Designing a minibinder against hydroxypyruvate reductase 2

The target is a bacterial hydroxypyruvate reductase 2, an enzyme that reduces hydroxypyruvate to glycerate.

Target sequence: MSELRPEILVVAPLPVWLQEPWQTDFLCHDWVRADDREALVATVAPRIRGVVNHAIGVLDEALLARLPALEIVSCFGVGYDGVPLEYCHQRGLRVTNTPDVLTDDTADIAVALTLMLCRDLLNASRHVLSGAWPGGPAPLATALKGKRVGILGLGRIGRAIARRLEAFGCRLAYYGRQRQDVAYAFEPSLLQLARDSDVLVVACPGGAATHHLVDADVLAALGSKGWLVNIARGSVVDEVALIEALREGLLRGAGLDVYENEPQVPEALLAQPNVVLLPHVGSATRETRLAMSLGVLANLRAHFAGEPLPTPVPGC

The starting binder has 67 residues: MKDYRNDKEFQKEIYKEGKEEFEEWLKQQNPSLADDDDPRKQDLVSELRSWYWEYYWEEVLEELENE

The site is made largely of target loops, with some helix and strand. It offers nonpolar surface at P13, W31, V32, I56, V58 and F76, and charged groups at R33, R37, R233, E262 and R289. The binder meets it with two helices and the loop between them.

Nothing here is measured: every structure and outcome is a computed prediction. Each trial mutates the current lead, which is at first the starting binder.

1. Problem: Q29, in the binder's first helix, hydrogen bonds to the backbone of target V58. Were the binder to carry Q29->L, how would it fare against the starting design? Solution: Likely better, by prediction, and the mutation is carried forward. L29 gives up the hydrogen bond and packs against target V11 and W31. Covering this nonpolar patch with leucine probably repays more than the polar contact was worth.

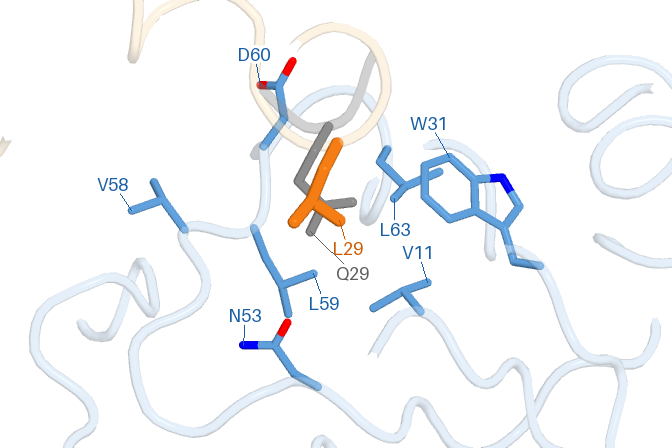
Q29->L near target V11, W31 and V58, with the old side chain in gray, the new one in orange and target residues in blue. Each close-up shows one of several predicted models, with close polar atoms joined by dashes; some don't hold up in repeat predictions, and the text doesn't count them.

2. Problem: Binder W25, also in the first helix, lies against target P13, W31, V32 and R37 and hydrogen bonds to the backbone of V11. If the binder carried W25->Y, would its binding get stronger? Solution: Yes, it is predicted to strengthen, and this becomes the current lead. Y25 keeps the same partners, while binder L44 gains contact with target V58 and a little packing is lost elsewhere. The contacts do not settle the cause, but a smaller ring that still donates a hydrogen bond may fit more comfortably.

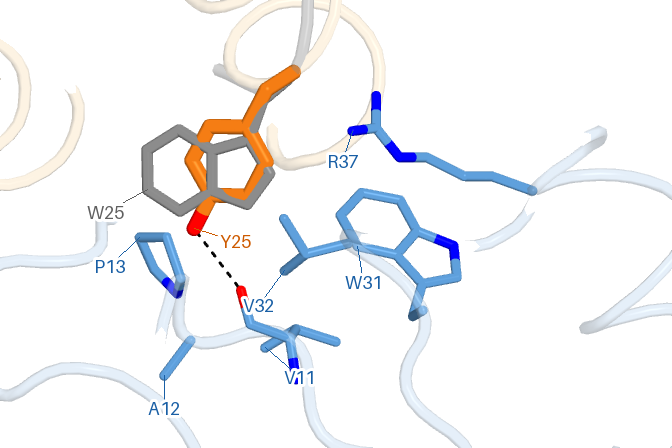
W25->Y among target V11, P13, W31, V32 and R37.

3. Problem: Binder E24, in the first helix, only grazes target R37. Should I expect E24->A to boost binding? Solution: No, the prediction is for no real change, so the current lead stays. A24 is just as marginal a neighbour of R37. Opposite charges can attract, but this glutamate seems too loosely engaged to matter.

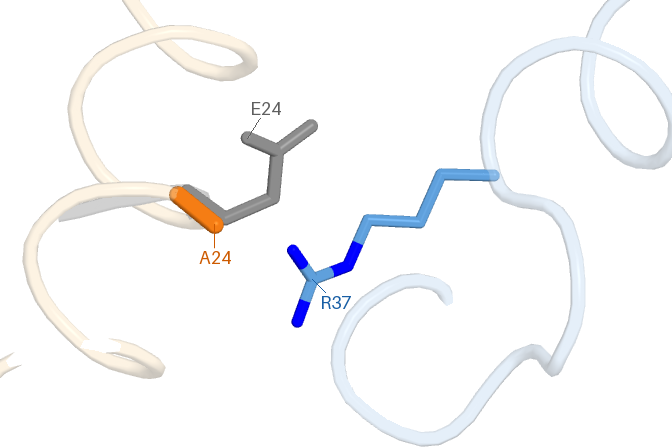
E24->A beside target R37.

4. Problem: Y52, in the binder's second helix, rests on target P13. What is the predicted effect of Y52->M on binding? Solution: Negative, and the mutation is dropped. M52 touches P13 and also target V32, but neighbouring binder W51 loses its packing and backbone hydrogen bond with P13. Aromatic rings stack well on proline, and flexible methionine probably supports this cluster less firmly.

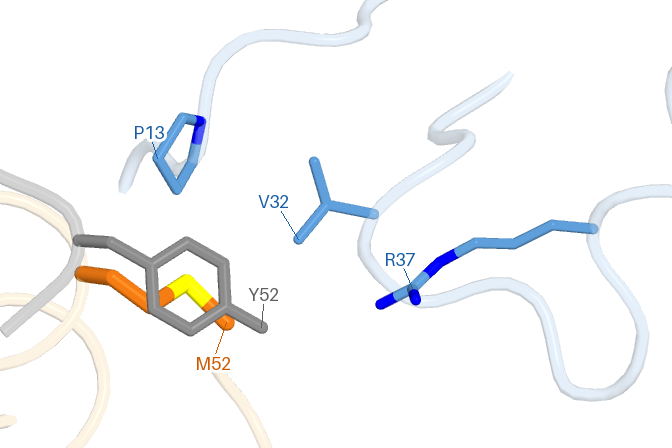
Y52->M near target P13, V32 and R37.

5. Problem: Binder E58, late in the second helix, lies against target P15. What verdict would you give E58->A? Solution: Neutral; predicted binding is flat, and the current lead is unchanged. A58 makes no lasting contact with the target, which suggests that the glutamate's touch on proline contributes little.

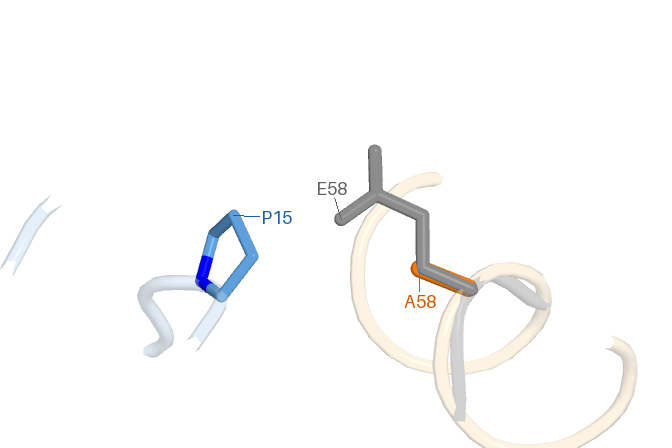
E58->A beside target P15.

6. Problem: Binder Y25 hydrogen bonds to the backbone of target V11 and sits among P13, W31, V32 and R37. Were the binder to carry Y25->V, how would it compare with the current lead? Solution: Far worse in the prediction, so tyrosine stays. Of those partners, V25 reaches only W31. Binder N30 and W51 also lose their hydrogen bonds to the target backbone. Valine is presumably too short to fill the pocket, and its side chain cannot donate a hydrogen bond.

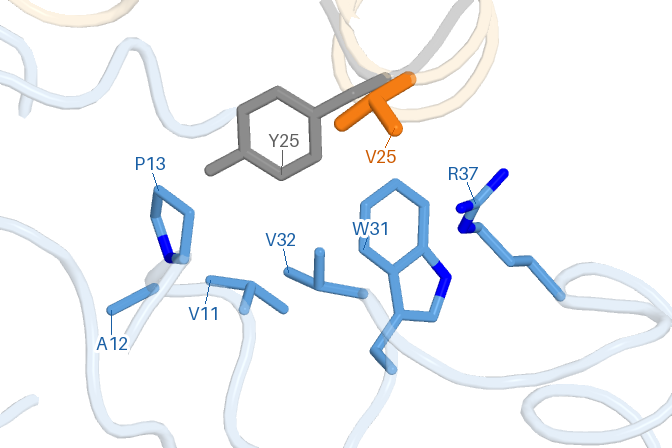
Y25->V with target V11, P13, W31, V32 and R37.

7. Problem: In the second helix, binder E54 forms a salt bridge with target R289, and binder E58 contacts target P15. If the binder carried E54->Q/E58->I, would it bind more strongly? Solution: Yes, stronger binding is predicted, and both mutations join the current lead. The salt bridge is gone, Q54 merely brushes target H280, and I58 hardly reaches P15, so the contacts do not explain the gain. Removing negative charge from an acidic binder may help, but neither mutation can be credited alone.

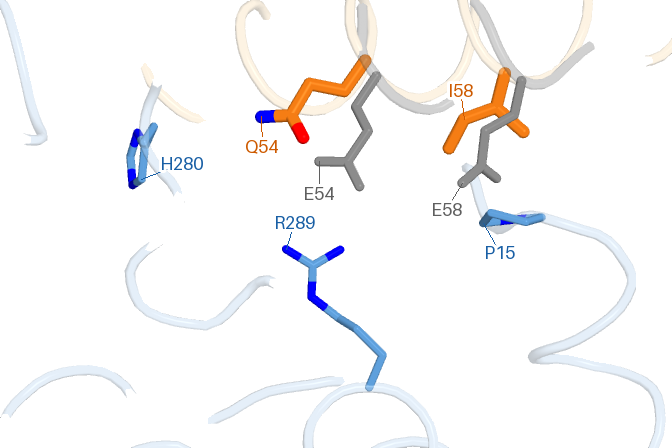
E54->Q/E58->I near target P15, H280 and R289.

8. Problem: Binder Q28, in the first helix, touches target W31 and hydrogen bonds to R37. Binder L44, in the second, nestles against target I56, V58 and D81. Should I expect Q28->D/L44->R to boost binding? Solution: No, a decline is predicted, and the pair is set aside. D28 forms a salt bridge with R37 and R44 forms one with D81, but position 44 loses I56. The new charge pairs may not repay the lost nonpolar packing, though this trial cannot divide the blame.

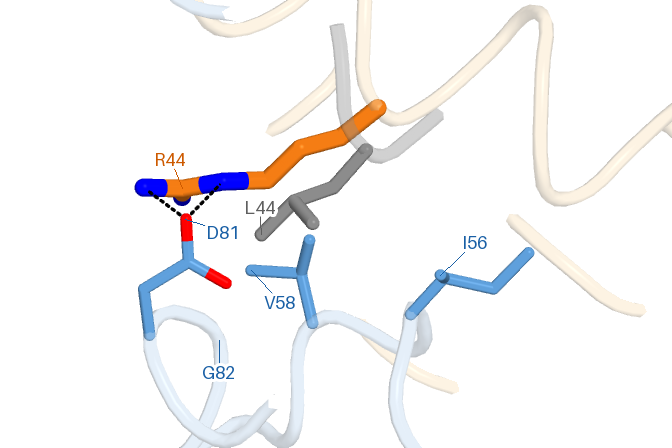
L44->R beside target I56, V58 and D81.

9. Problem: Binder E47, in the second helix, lies against target I56 and makes a salt bridge with R233. What is the computed effect of E47->Q on binding? Solution: Neutral, so glutamate is kept. Q47 still touches both residues and now hydrogen bonds to R233, while binder D43 loses its bond to the backbone of target G207. Reach and a polar tip seem to matter more here than charge.

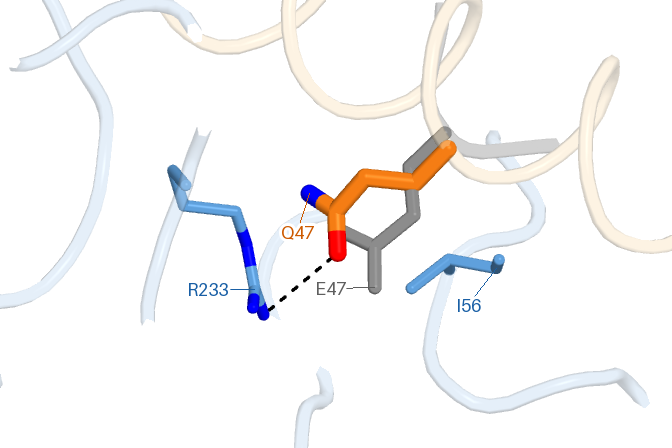
E47->Q with target I56 and R233.

10. Problem: Binder L44 contacts target I56, V58 and D81. What verdict would you give L44->R on its own? Solution: Unfavourable; predicted binding goes down, and leucine stays. R44 still touches V58 and D81, but it loses I56 and this time forms no salt bridge. This mutation alone could account for the decline in trial 8, probably because a charged side chain is a poor match for isoleucine and valine.

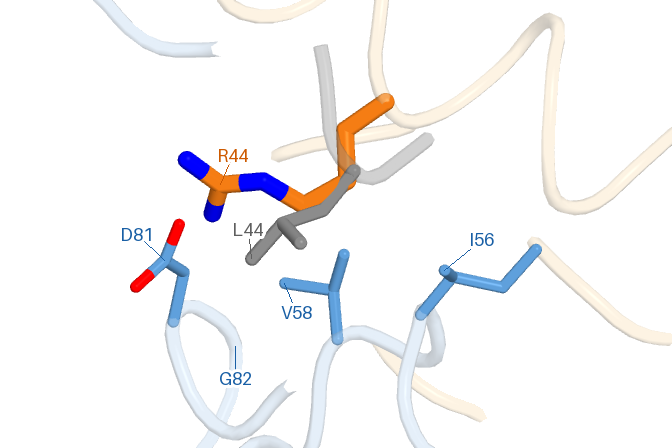
L44->R near target I56, V58, D81 and G82.

11. Problem: L33, in the loop between the binder's helices, leans on target V58. Were the binder to carry L33->A, how would it fare? Solution: Likely on par with the current lead, which is retained. A33 still touches V58 in the model, and binder V45 now does too. A large side chain appears unnecessary here, perhaps because other binder residues also cover V58.

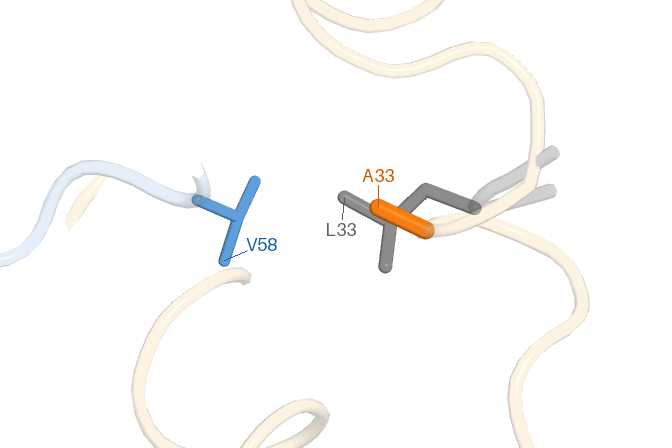
L33->A beside target V58.

12. Problem: Binder L48, midway along the second helix, packs against target I56. If the binder carried L48->K, would its binding get stronger? Solution: No, it is predicted to weaken sharply, and the mutation is discarded. K48 still touches I56, and binder L44 loses contact with target D81. Such small shifts hardly explain so large a drop. A likely cost is stripping water from lysine's charge in a nonpolar part of the interface.

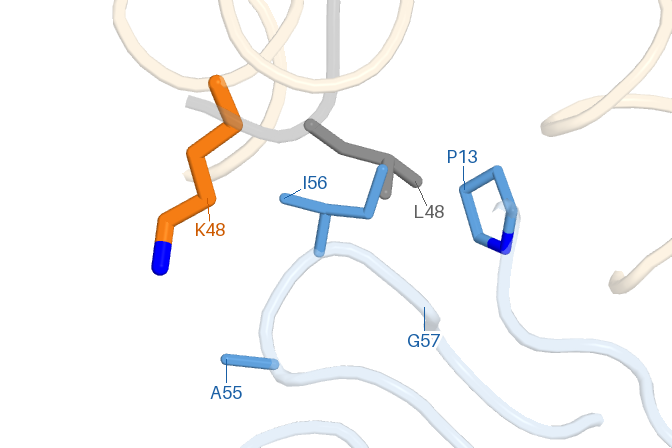
L48->K among target P13, A55, I56 and G57.

13. Problem: Binder E13, in the first helix, has no persistent contact with the target. Should I expect E13->K to boost binding? Solution: No, predicted binding holds level, and the current lead stands. K13 makes no contact either, so the reversed charge is probably too distant to be felt.

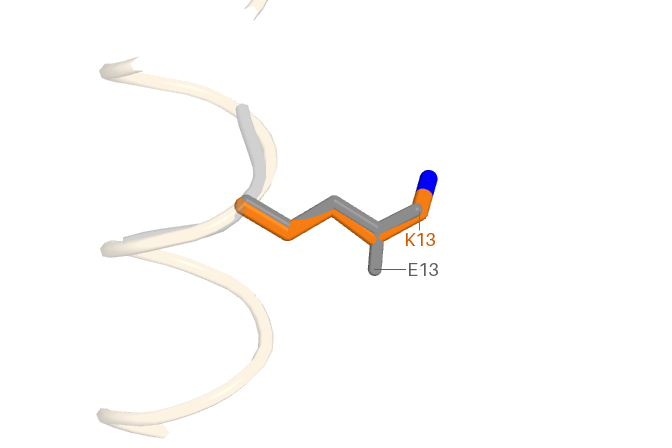
E13->K, with no target residue close enough to draw.

14. Problem: Binder Y25 contacts target P13, W31, V32 and R37 and bonds to the backbone of V11. What is the predicted effect of Y25->W, which restores the original residue? Solution: Strongly negative, so tyrosine remains. W25 keeps the V11 bond but trades R37 for target H54, and binder N30 and W51 lose their hydrogen bonds to the target backbone. The larger ring may push its neighbours out of place. The direction agrees with trial 2, and together with trial 6 it suggests a pocket selective for size.

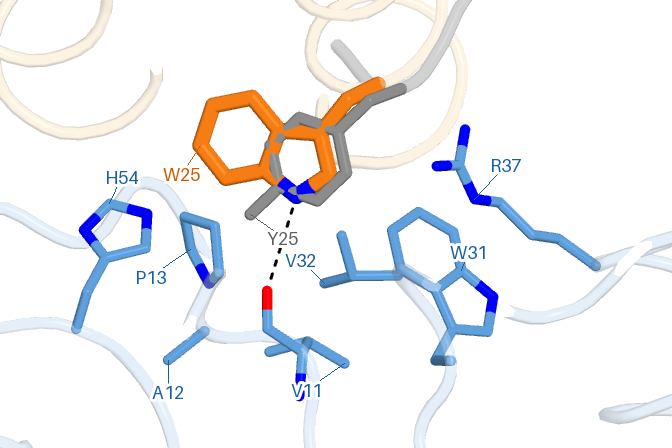
Y25->W among target V11, P13, W31, V32, R37 and H54.

15. Problem: Binder E47 pairs with target R233, and both it and binder L48 touch target I56. What verdict would you give E47->N/L48->W? Solution: Very unfavourable; predicted binding falls steeply, and neither mutation is kept. N47 retains I56 but no longer reaches R233. W48 lies on target G57 and V58, while binder L44 loses I56 and V58. Asparagine may be too short and tryptophan may crowd L44, but their effects cannot be separated.

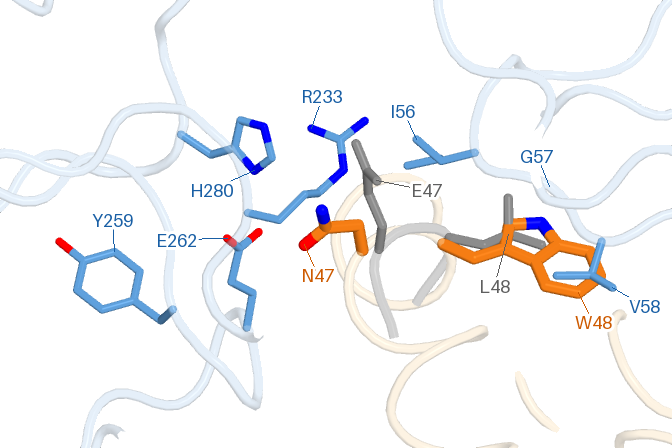
E47->N/L48->W with target I56, G57, V58 and R233.

16. Problem: Binder K8, in the first helix, makes no lasting target contact, while binder L44 sits against target I56, V58 and D81. Were the binder to carry K8->P/L44->R, how would it compare with the current lead? Solution: Likely worse, by prediction, and the pair is dropped. P8 stays clear of the target. R44 hydrogen bonds to the backbone of target A55, I56 and G57 and touches I56 and D81, but loses V58. Proline can disturb a helix, yet L44->R already lowers predicted binding alone. Across its different modelled poses, arginine never keeps all of leucine's packing.

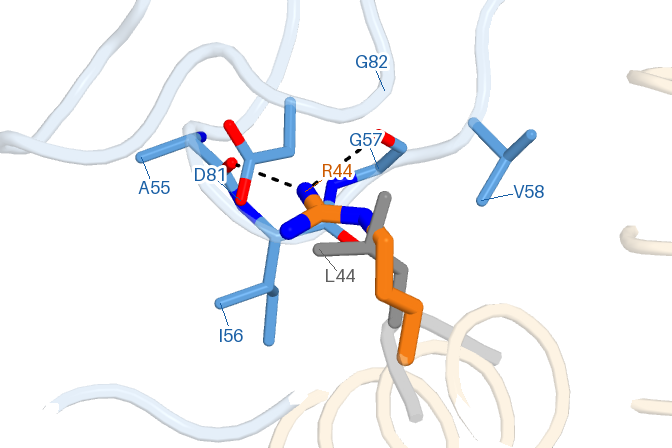
L44->R near target A55, I56, G57, V58 and D81.

17. Problem: In the second helix, binder S46 skims target E260, and binder Y55 lies against target P13, L14, V32 and R33. If the binder carried S46->D/Y55->F, would its binding get stronger? Solution: No, it is predicted to stay about the same, so the current lead is unchanged. D46 has no stable target contact, and F55 keeps all of tyrosine's partners. Elsewhere, binder S32 gains hydrogen bonds to target D60 and binder L33 leaves target V58. The ring at 55 probably matters more than its hydroxyl, although the two mutations could offset each other.

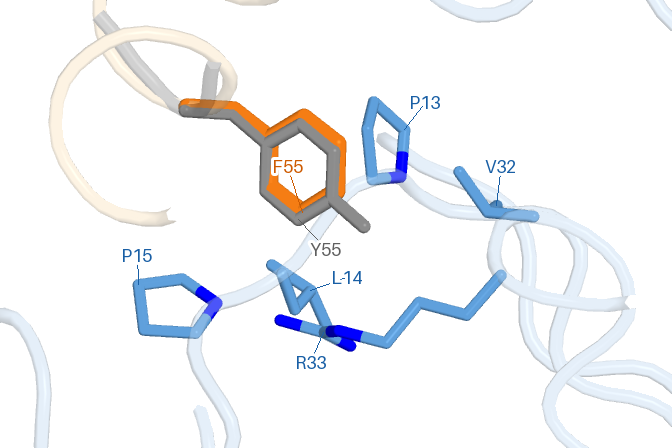
Y55->F with target P13, L14, P15, V32 and R33.

The best design is the one from trial 7, carrying W25->Y/Q29->L/E54->Q/E58->I. It is predicted to bind far better than the starting binder, and its interface is modelled with confidence.

Final sequence: MKDYRNDKEFQKEIYKEGKEEFEEYLKQLNPSLADDDDPRKQDLVSELRSWYWQYYWIEVLEELENE

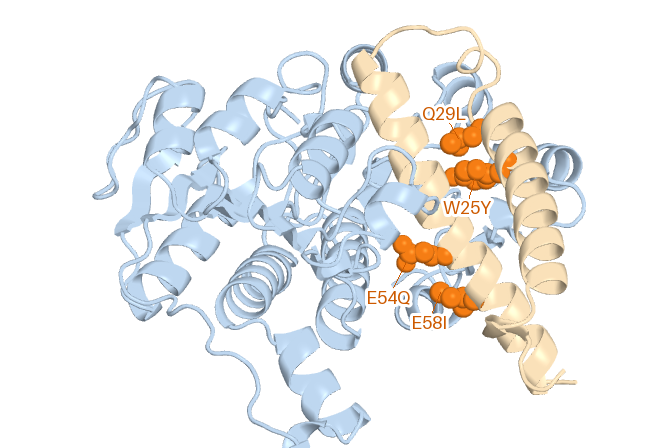
The whole final complex, with the target in pale blue, the binder in pale orange and the side chains that differ from the start as orange spheres.

What does this target want from a binder? The predictions favor well-fitted nonpolar packing on two patches. Around target V11, P13, W31 and V32, they favor tyrosine at binder position 25, leucine at 29 and an aromatic ring at 52. Binder W51 and Y55 complete that cluster, although W51 is never varied and phenylalanine appears acceptable at 55. Around target I56 and V58, they favor leucine at binder positions 44 and 48.

Binder position 47 seems to need a polar side chain long enough to reach target R233, either glutamate or glutamine. Glutamine at 54 and isoleucine at 58 are favored as a pair, while the substitutions tried at 13, 24 and 33 make little predicted difference.

The predictions argue against valine or tryptophan at binder position 25, methionine at 52, positive charge at 44 or 48, and the combination of N47 with W48. In these models, extra salt bridges or hydrogen bonds do not make up for disturbing the nonpolar core.